The target was a LicD family protein from Lactobacillaceae.

Target sequence: MVEKQSALYSGLKDIQAKEFDVFQALLMLFEKYHLKYFITGGTVLGARYYKDFIPYDDDIDVCLSRKDYNLFLKKLYKEIPSPYLVEHYSLDEMFKYTIIRVENTSIDITEVSDPEKKVSHPSIDIAPLDGVPTNLLLRKLYFTRLLVLRGILTAYYSESINPNKDRSFKEKALISFLRMSGKVSKKLINPTKVKTSIDKILSKYDCQTSVLAGTYMGAYRDREMIPSKIWGRGKRYEFRGIKVRGPEDIEKYIKTVYGGFKELDETEAMKARHYVIRG

Starting minibinder sequence: MSSDDDDDRERRRRGTRFIKKMLRLLFKMVKDLFKMLLRGASAEELKREMERYMRLIEREARKYGDSELIRDLYEEMRDFFKEIMDLFLNYVEQ

This is the structural model for those sequences.
């Protein structure tokens, strides 16, 4: 019965609308101060193929240049009006994530599968856009440091380490060591300092002078570290009735990050499946 | 003589050996500092052991030459050691 399917997905449009309200408030600020931003990830797919969210998607992904990310976090976030709440570990040491989150606190939501039924809010994460070292050995060390520091945060927060996740043998060994040291690791670790160290490493390589750039702490990690020319100066695309800035070479972005785009039929999309981008 | 390709390969092999050596020393340091914590070592004792490791990694780095690559790798690895050392200092100083 169509009514049961509709009830299962009720509220999605409200969540999308509340998230878009946050995005519009952010865009007003970005335009006022001429901040260099890009939509990223699934939002690029949505803009390109739907001029809106991907069907049944409730994420808007955005990044700022490193310079403007830092400016936003130091000063401009204070201009974000109620009921939007800007969160970052530099503003609240209880905040567990490494990048900026802006929540719409006007409604409460809960993950359907969350057994604890924790209150959440529609939100947008803002990631910095950074480069990477050109030398391959330095790059390997760079990512190794980031991997270790992320593993320390994962162990600290007792986040469910997915045993089925495809992890390197070295990563599994590190995580297992940290978990066996669990009681000591909680006392040993200052998570705010670890997050600060991660951000310092990421800040070291400027996207303007690097051959690759991306949002390492975003959804696609090193897969979104792509030729800087793909980002370029950006170009405007339609998203939900407004023009937003995205990667200059949107087709190459999609091919490089997703391997192409494959549209799911409506029935499969209604089952809340992620779109799988095929190359 | 050797080609530019052979020189590049040797520099990469030396850089790789350097990284592996430094990571082994890092894990050794973590084990030593952890054992010291379990035995009730003071912050001052931990700092002396950390200084010993900082001197050790500097000496070991000199064995790999002074190329720009080795200097760059050493500076990144030195910062990595300091990041890990700070974890132990935060624990004992709180």

All structures were computed and all outcomes came from comparing modelled interfaces, with nothing measured.

The first variant combined Thr16Ala, Phe34Trp, Leu69Gln and Phe80Met in the binder and was predicted to destabilize the complex severely relative to the starting design. Phe80, on helix 3, had rested against the target's Arg145 and Val148, and Phe34, on helix 1, against its Val184, while Thr16 and Leu69 only grazed the surface. The variant could not be placed reliably on the target, and no single mutation could be blamed.

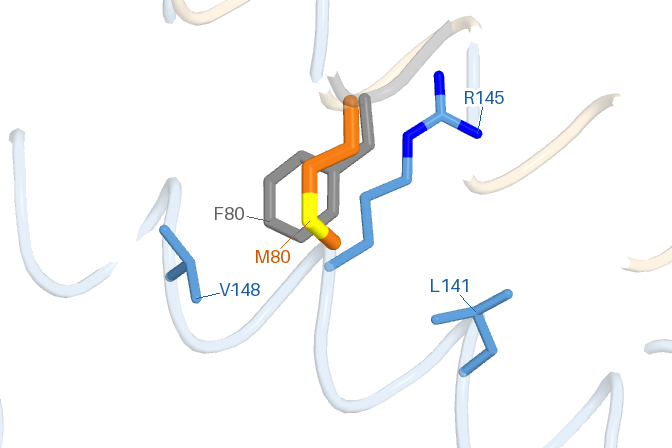
Phe80Met near the target's Leu141, Arg145 and Val148, with the old side chain gray, the new one orange and target residues blue. Here and below, any dashes link polar atoms that lie close in one sampled model; the text goes by what most predictions agree on, which may be fewer bonds.

Ile19Leu, Phe34Pro, Asp72Glu and Phe80Val together gave a variant predicted to bind far more weakly than the starting design, still the running best. Besides replacing the same phenylalanines, it altered residues that had touched the target's Leu137 (Ile19) and Leu138 (Asp72). No dependable binding mode emerged. Proline tends to break a helix and valine fills much less space than phenylalanine, so either could have contributed.

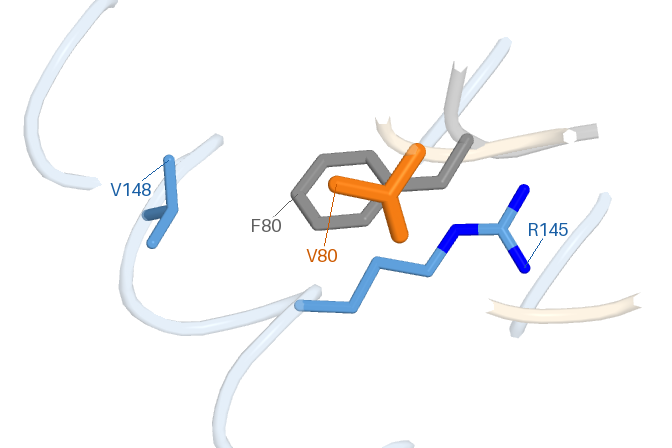
Phe80Val beside Arg145 and Val148 of the target.

Thr16Lys alone left the predicted stability essentially unchanged and was not kept. On helix 1, threonine had only brushed the target's Leu137, whereas lysine lay against it, presumably through its long aliphatic stem. The closer contact brought no evident benefit.

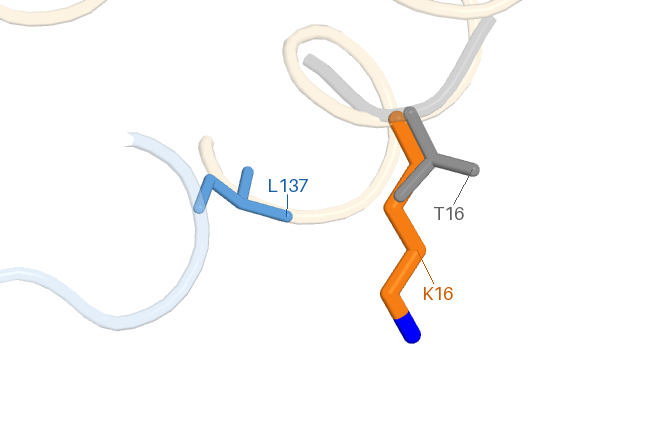
Thr16Lys next to the target's Leu137.

Phe80Leu was predicted to destabilize the complex greatly. With the ring that had covered the target's Arg145 and Val148 removed, the binder had no well-defined placement. Hydrophobicity alone was apparently insufficient: a broad aromatic face can lie along an arginine side chain while also reaching a neighbouring valine, which is harder for the smaller leucine.

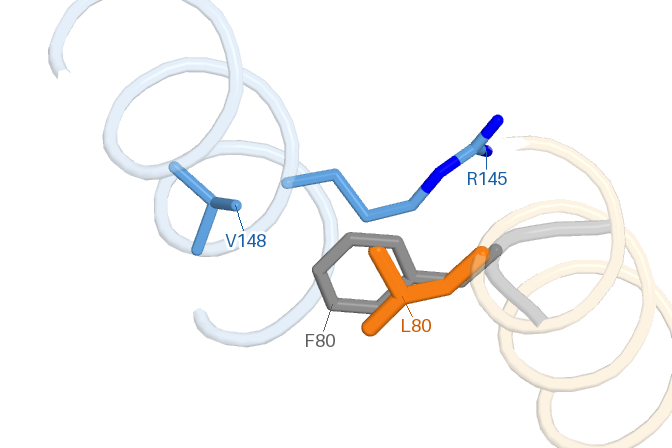
Phe80Leu with the target's Arg145 and Val148.

A variant carrying Phe34Tyr, Leu69Arg, Glu76Gln and Phe88Val was predicted to bind much more weakly. In the running best, Glu76 on helix 3 formed salt bridges to the target's Arg145 and Lys204, hydrogen-bonded to its Tyr205 and leaned on its Leu141, while Phe88 met the target's Leu188. Neutralizing the glutamate and shrinking Phe88 were both plausible causes, but the modelled arrangement was too uncertain to show what any of the new residues did.

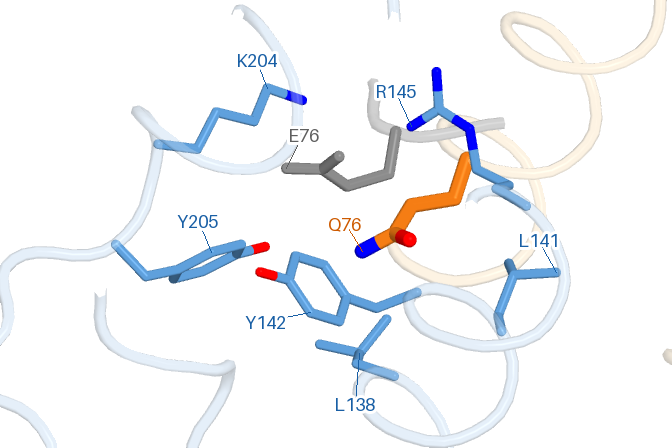
Glu76Gln among target residues including Leu141, Arg145, Lys204 and Tyr205.

With Leu73Ile, the binder was predicted to bind more weakly. Leu73, on helix 3, had nestled against the target's Leu137 and Leu138, but isoleucine made only glancing contact with Leu138 and Leu141. Since the side chains are isomers, the loss probably reflected shape, as branching nearer the backbone leaves less bulk at the tip.

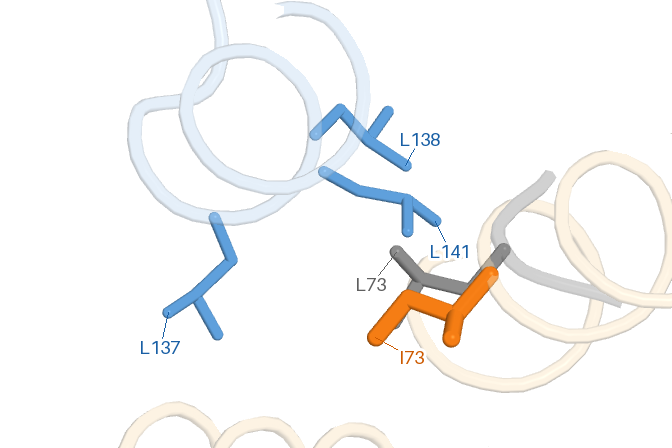
Leu73Ile facing the target's Leu137, Leu138 and Leu141.

Phe80Ile was predicted to destabilize the complex sharply. As with leucine, the defined packing against the target's Arg145 and Val148 gave way to an uncertain placement of the whole binder. This strengthened the inference that the site needed the size or flatness of phenylalanine.

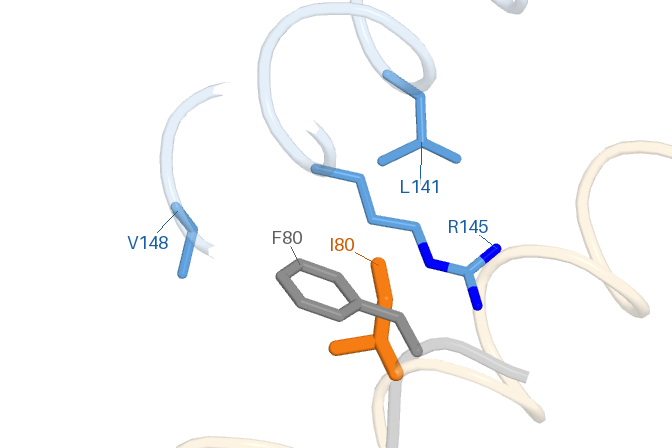
Phe80Ile near Leu141, Arg145 and Val148 of the target.

The Gly15Leu variant was predicted to bind far more weakly. Gly15, on helix 1, had sat just within reach of the target's Leu137, and with leucine there no reliable complex was obtained. There may have been no room for a bulky side chain, although the contacts alone did not establish that.

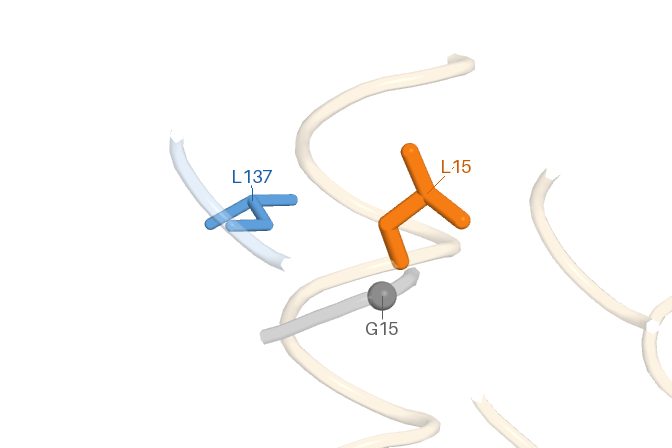
Gly15Leu beside the target's Leu137.

Asn90Ser, near the end of helix 3, was predicted to destabilize the complex. Asparagine had both hydrogen-bonded to the target's Lys193 and lain against it. Serine kept the bond but lost the packing, which suggested that the bulk of the amide mattered as well as its polarity.

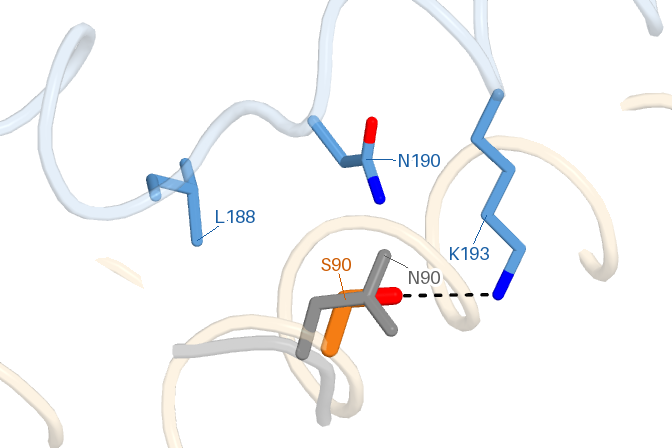
Asn90Ser with the target's Leu188, Asn190 and Lys193.

Ile19Asn, Asp72Tyr, Phe80Tyr and Tyr91Phe were together predicted to destabilize the complex severely. Tyr91, at the end of helix 3, had rested on the target's Lys187 and Leu188, and the other original residues on its 137–148 stretch. The variant had no trustworthy binding mode. A polar asparagine facing the target's Leu137, or an added hydroxyl at binder position 80, might have been costly, but neither was tested alone.

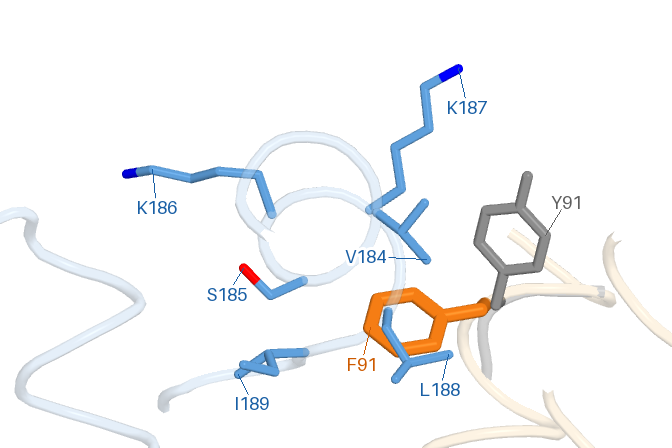
Tyr91Phe, with the variant superimposed on the earlier design's pose, near target residues Val184 through Ile189.

A variant carrying Thr16Lys, Lys35Arg, Arg48Ala and Leu87Ile was predicted to bind more tightly and replaced the starting design as the running best. Lys16 again lay against the target's Leu137. On helix 3, Leu87 had touched the target's Ile189, and Ile87 reached both that residue and Leu188. Binder positions 35 (helix 1) and 48 (helix 2) made no persistent target contact before or after. Broader hydrophobic packing at 87 was a reasonable explanation, given that Thr16Lys alone had been neutral, but the gain could be assigned only to the whole set.

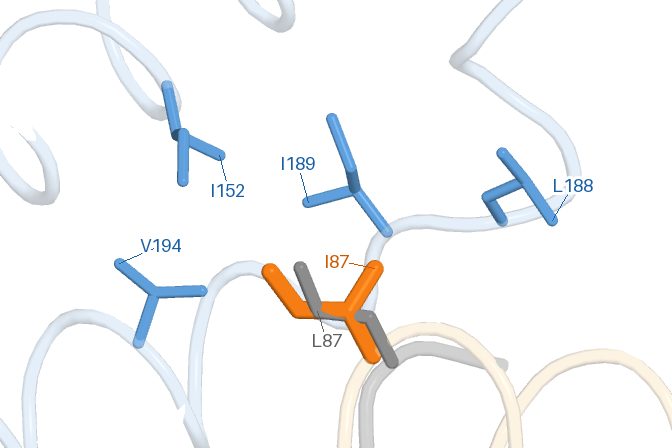
Leu87Ile among the target's Ile152, Leu188, Ile189 and Val194.

On that background, Ile19Val was predicted to destabilize the complex. Both side chains reached from helix 1 to the target's Leu137, so the contacts offered no clear explanation. Valine, one carbon smaller, may have fitted less snugly.

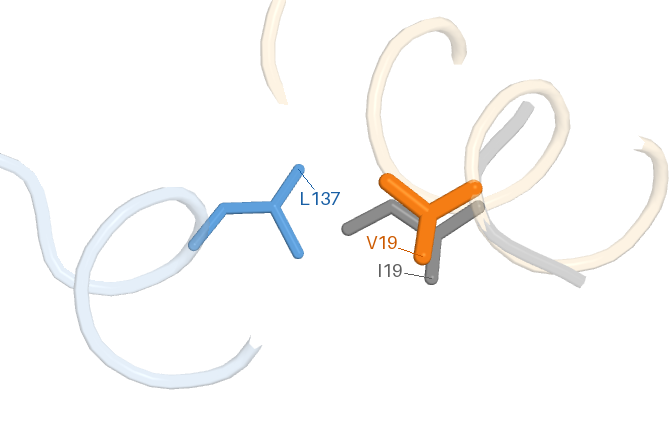
Ile19Val next to Leu137 of the target.

Glu83Asp, on helix 3, was predicted to stabilize the complex greatly and was carried forward. Aspartate retained the salt bridge to the target's Arg145 and added packing against its Leu149. Farther along the helix, the binder's Glu76 gained contact with the target's Leu138 and Tyr142, while Asp72 eased off Leu138. The shorter acid may have let the helix settle closer to the target without giving up the charge pairing.

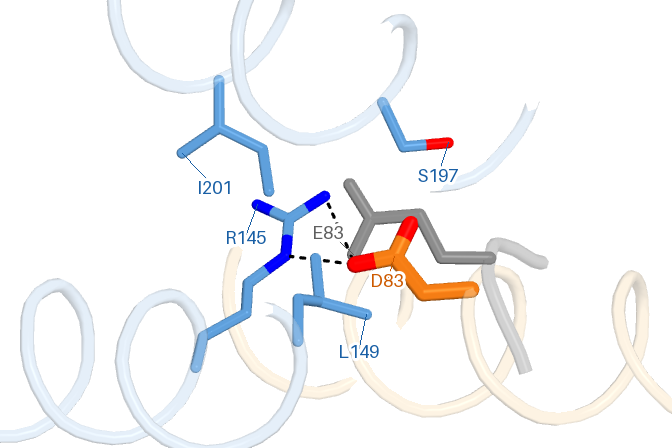
Glu83Asp with the target's Arg145, Leu149, Ser197 and Ile201.

Asp72Ser made no appreciable difference to predicted binding against the new running best, so aspartate stayed. By then this helix 3 residue only skimmed the target's Leu138, and serine did likewise. Its charge seemed to contribute little.

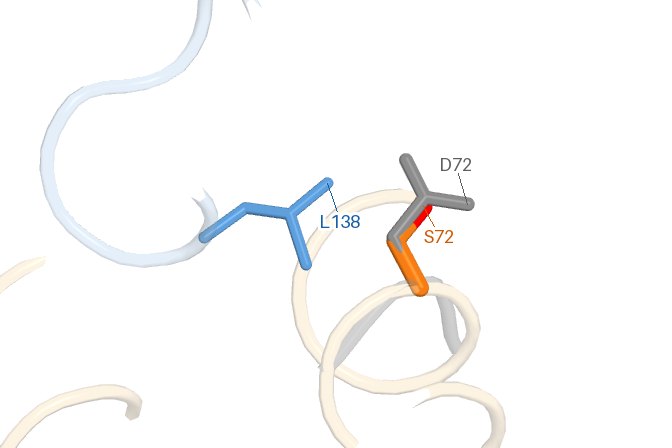
Asp72Ser near the target's Leu138.

The Glu76Asn variant was predicted to bind much more weakly. Glutamate had paired with the target's Arg145 and Lys204 while lying against its Leu138, Leu141 and Tyr142. The shorter, neutral asparagine managed only the Leu141 contact and a hydrogen bond to Arg145. The binder's Asp72 returned to the target's Leu138, but Asp83 lost its packing on the target's Leu149. Both charge and reach probably mattered at position 76.

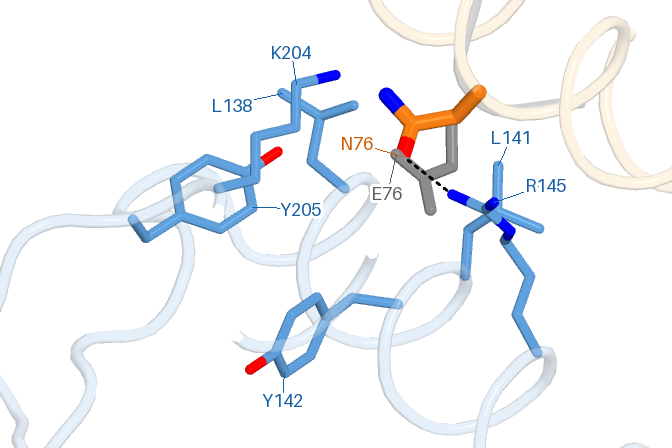
Glu76Asn among target residues including Leu138, Leu141, Tyr142, Arg145 and Lys204.

Lys20Arg, Phe34Tyr, Leu69Ile and Glu76Asp in combination were predicted to destabilize the complex and were not kept. Binder position 20 still had no lasting target contact, and 34 still only grazed the target's Val184. Ile69 settled against the target's Leu138, as did Asp72, whereas Leu69 had merely brushed its Asn135 and Leu137. Asp76 kept only the salt bridge to the target's Lys204, and Asp83 traded the target's Arg145 and Leu149 for a hydrogen bond to its Ser197. Neither acid now paired with Arg145, a likely source of the loss, although Glu76Asp was not tested in isolation.

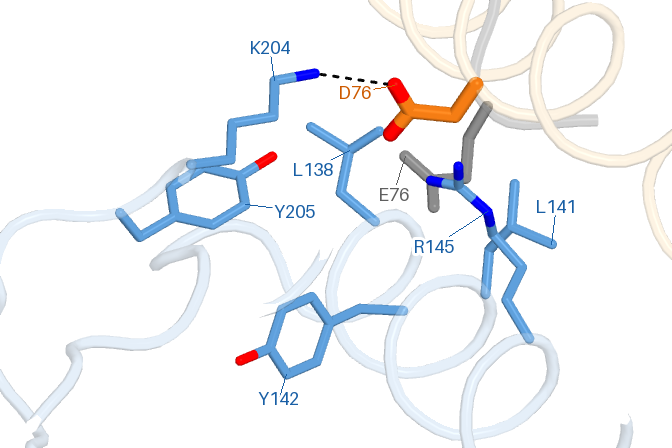
Glu76Asp with target residues including Leu141, Arg145 and Lys204.

The best design overall carried Thr16Lys, Lys35Arg, Arg48Ala, Glu83Asp and Leu87Ile. Its interface was modelled with confidence, and it was predicted to bind far more tightly than the starting design.

Final sequence: MSSDDDDDRERRRRGKRFIKKMLRLLFKMVKDLFRMLLRGASAEELKAEMERYMRLIEREARKYGDSELIRDLYEEMRDFFKDIMDIFLNYVEQ

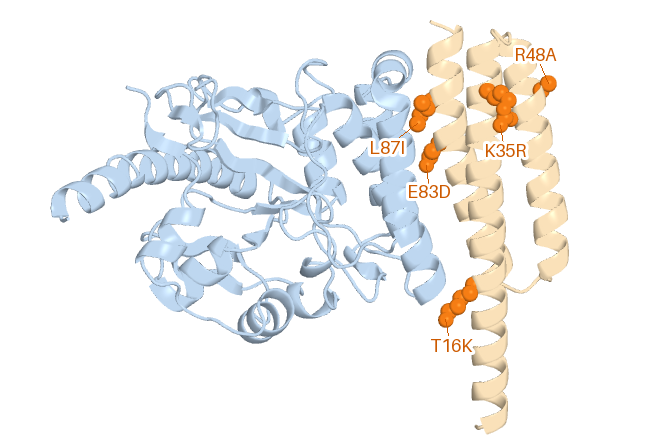
The whole final complex, with the target pale blue, the binder pale orange and side chains that differ from the start as orange spheres.

The predictions favored a binder whose helix 3 carried most of the interface, surrounding the target's Arg145 with a long acid at 76, phenylalanine at 80 and a short acid at 83, with Glu76 also reaching the target's Lys204. On one side, the target's Leu137 and Leu138 were best served by leucine at binder position 73, supported by isoleucine at 19 on helix 1. On the other, the binder's Ile87 and Tyr91 covered the target's Lys187 to Ile189, though neither position was tested alone, and asparagine at 90 was preferred to serine against the target's Lys193. Binder positions 16 and 72 tolerated the single mutations tried. The predictions argued most strongly against aliphatic replacements for Phe80, a short neutral residue at 76 and a bulky one at 15, and also against a smaller side chain at 19 or branching close to the backbone at 73.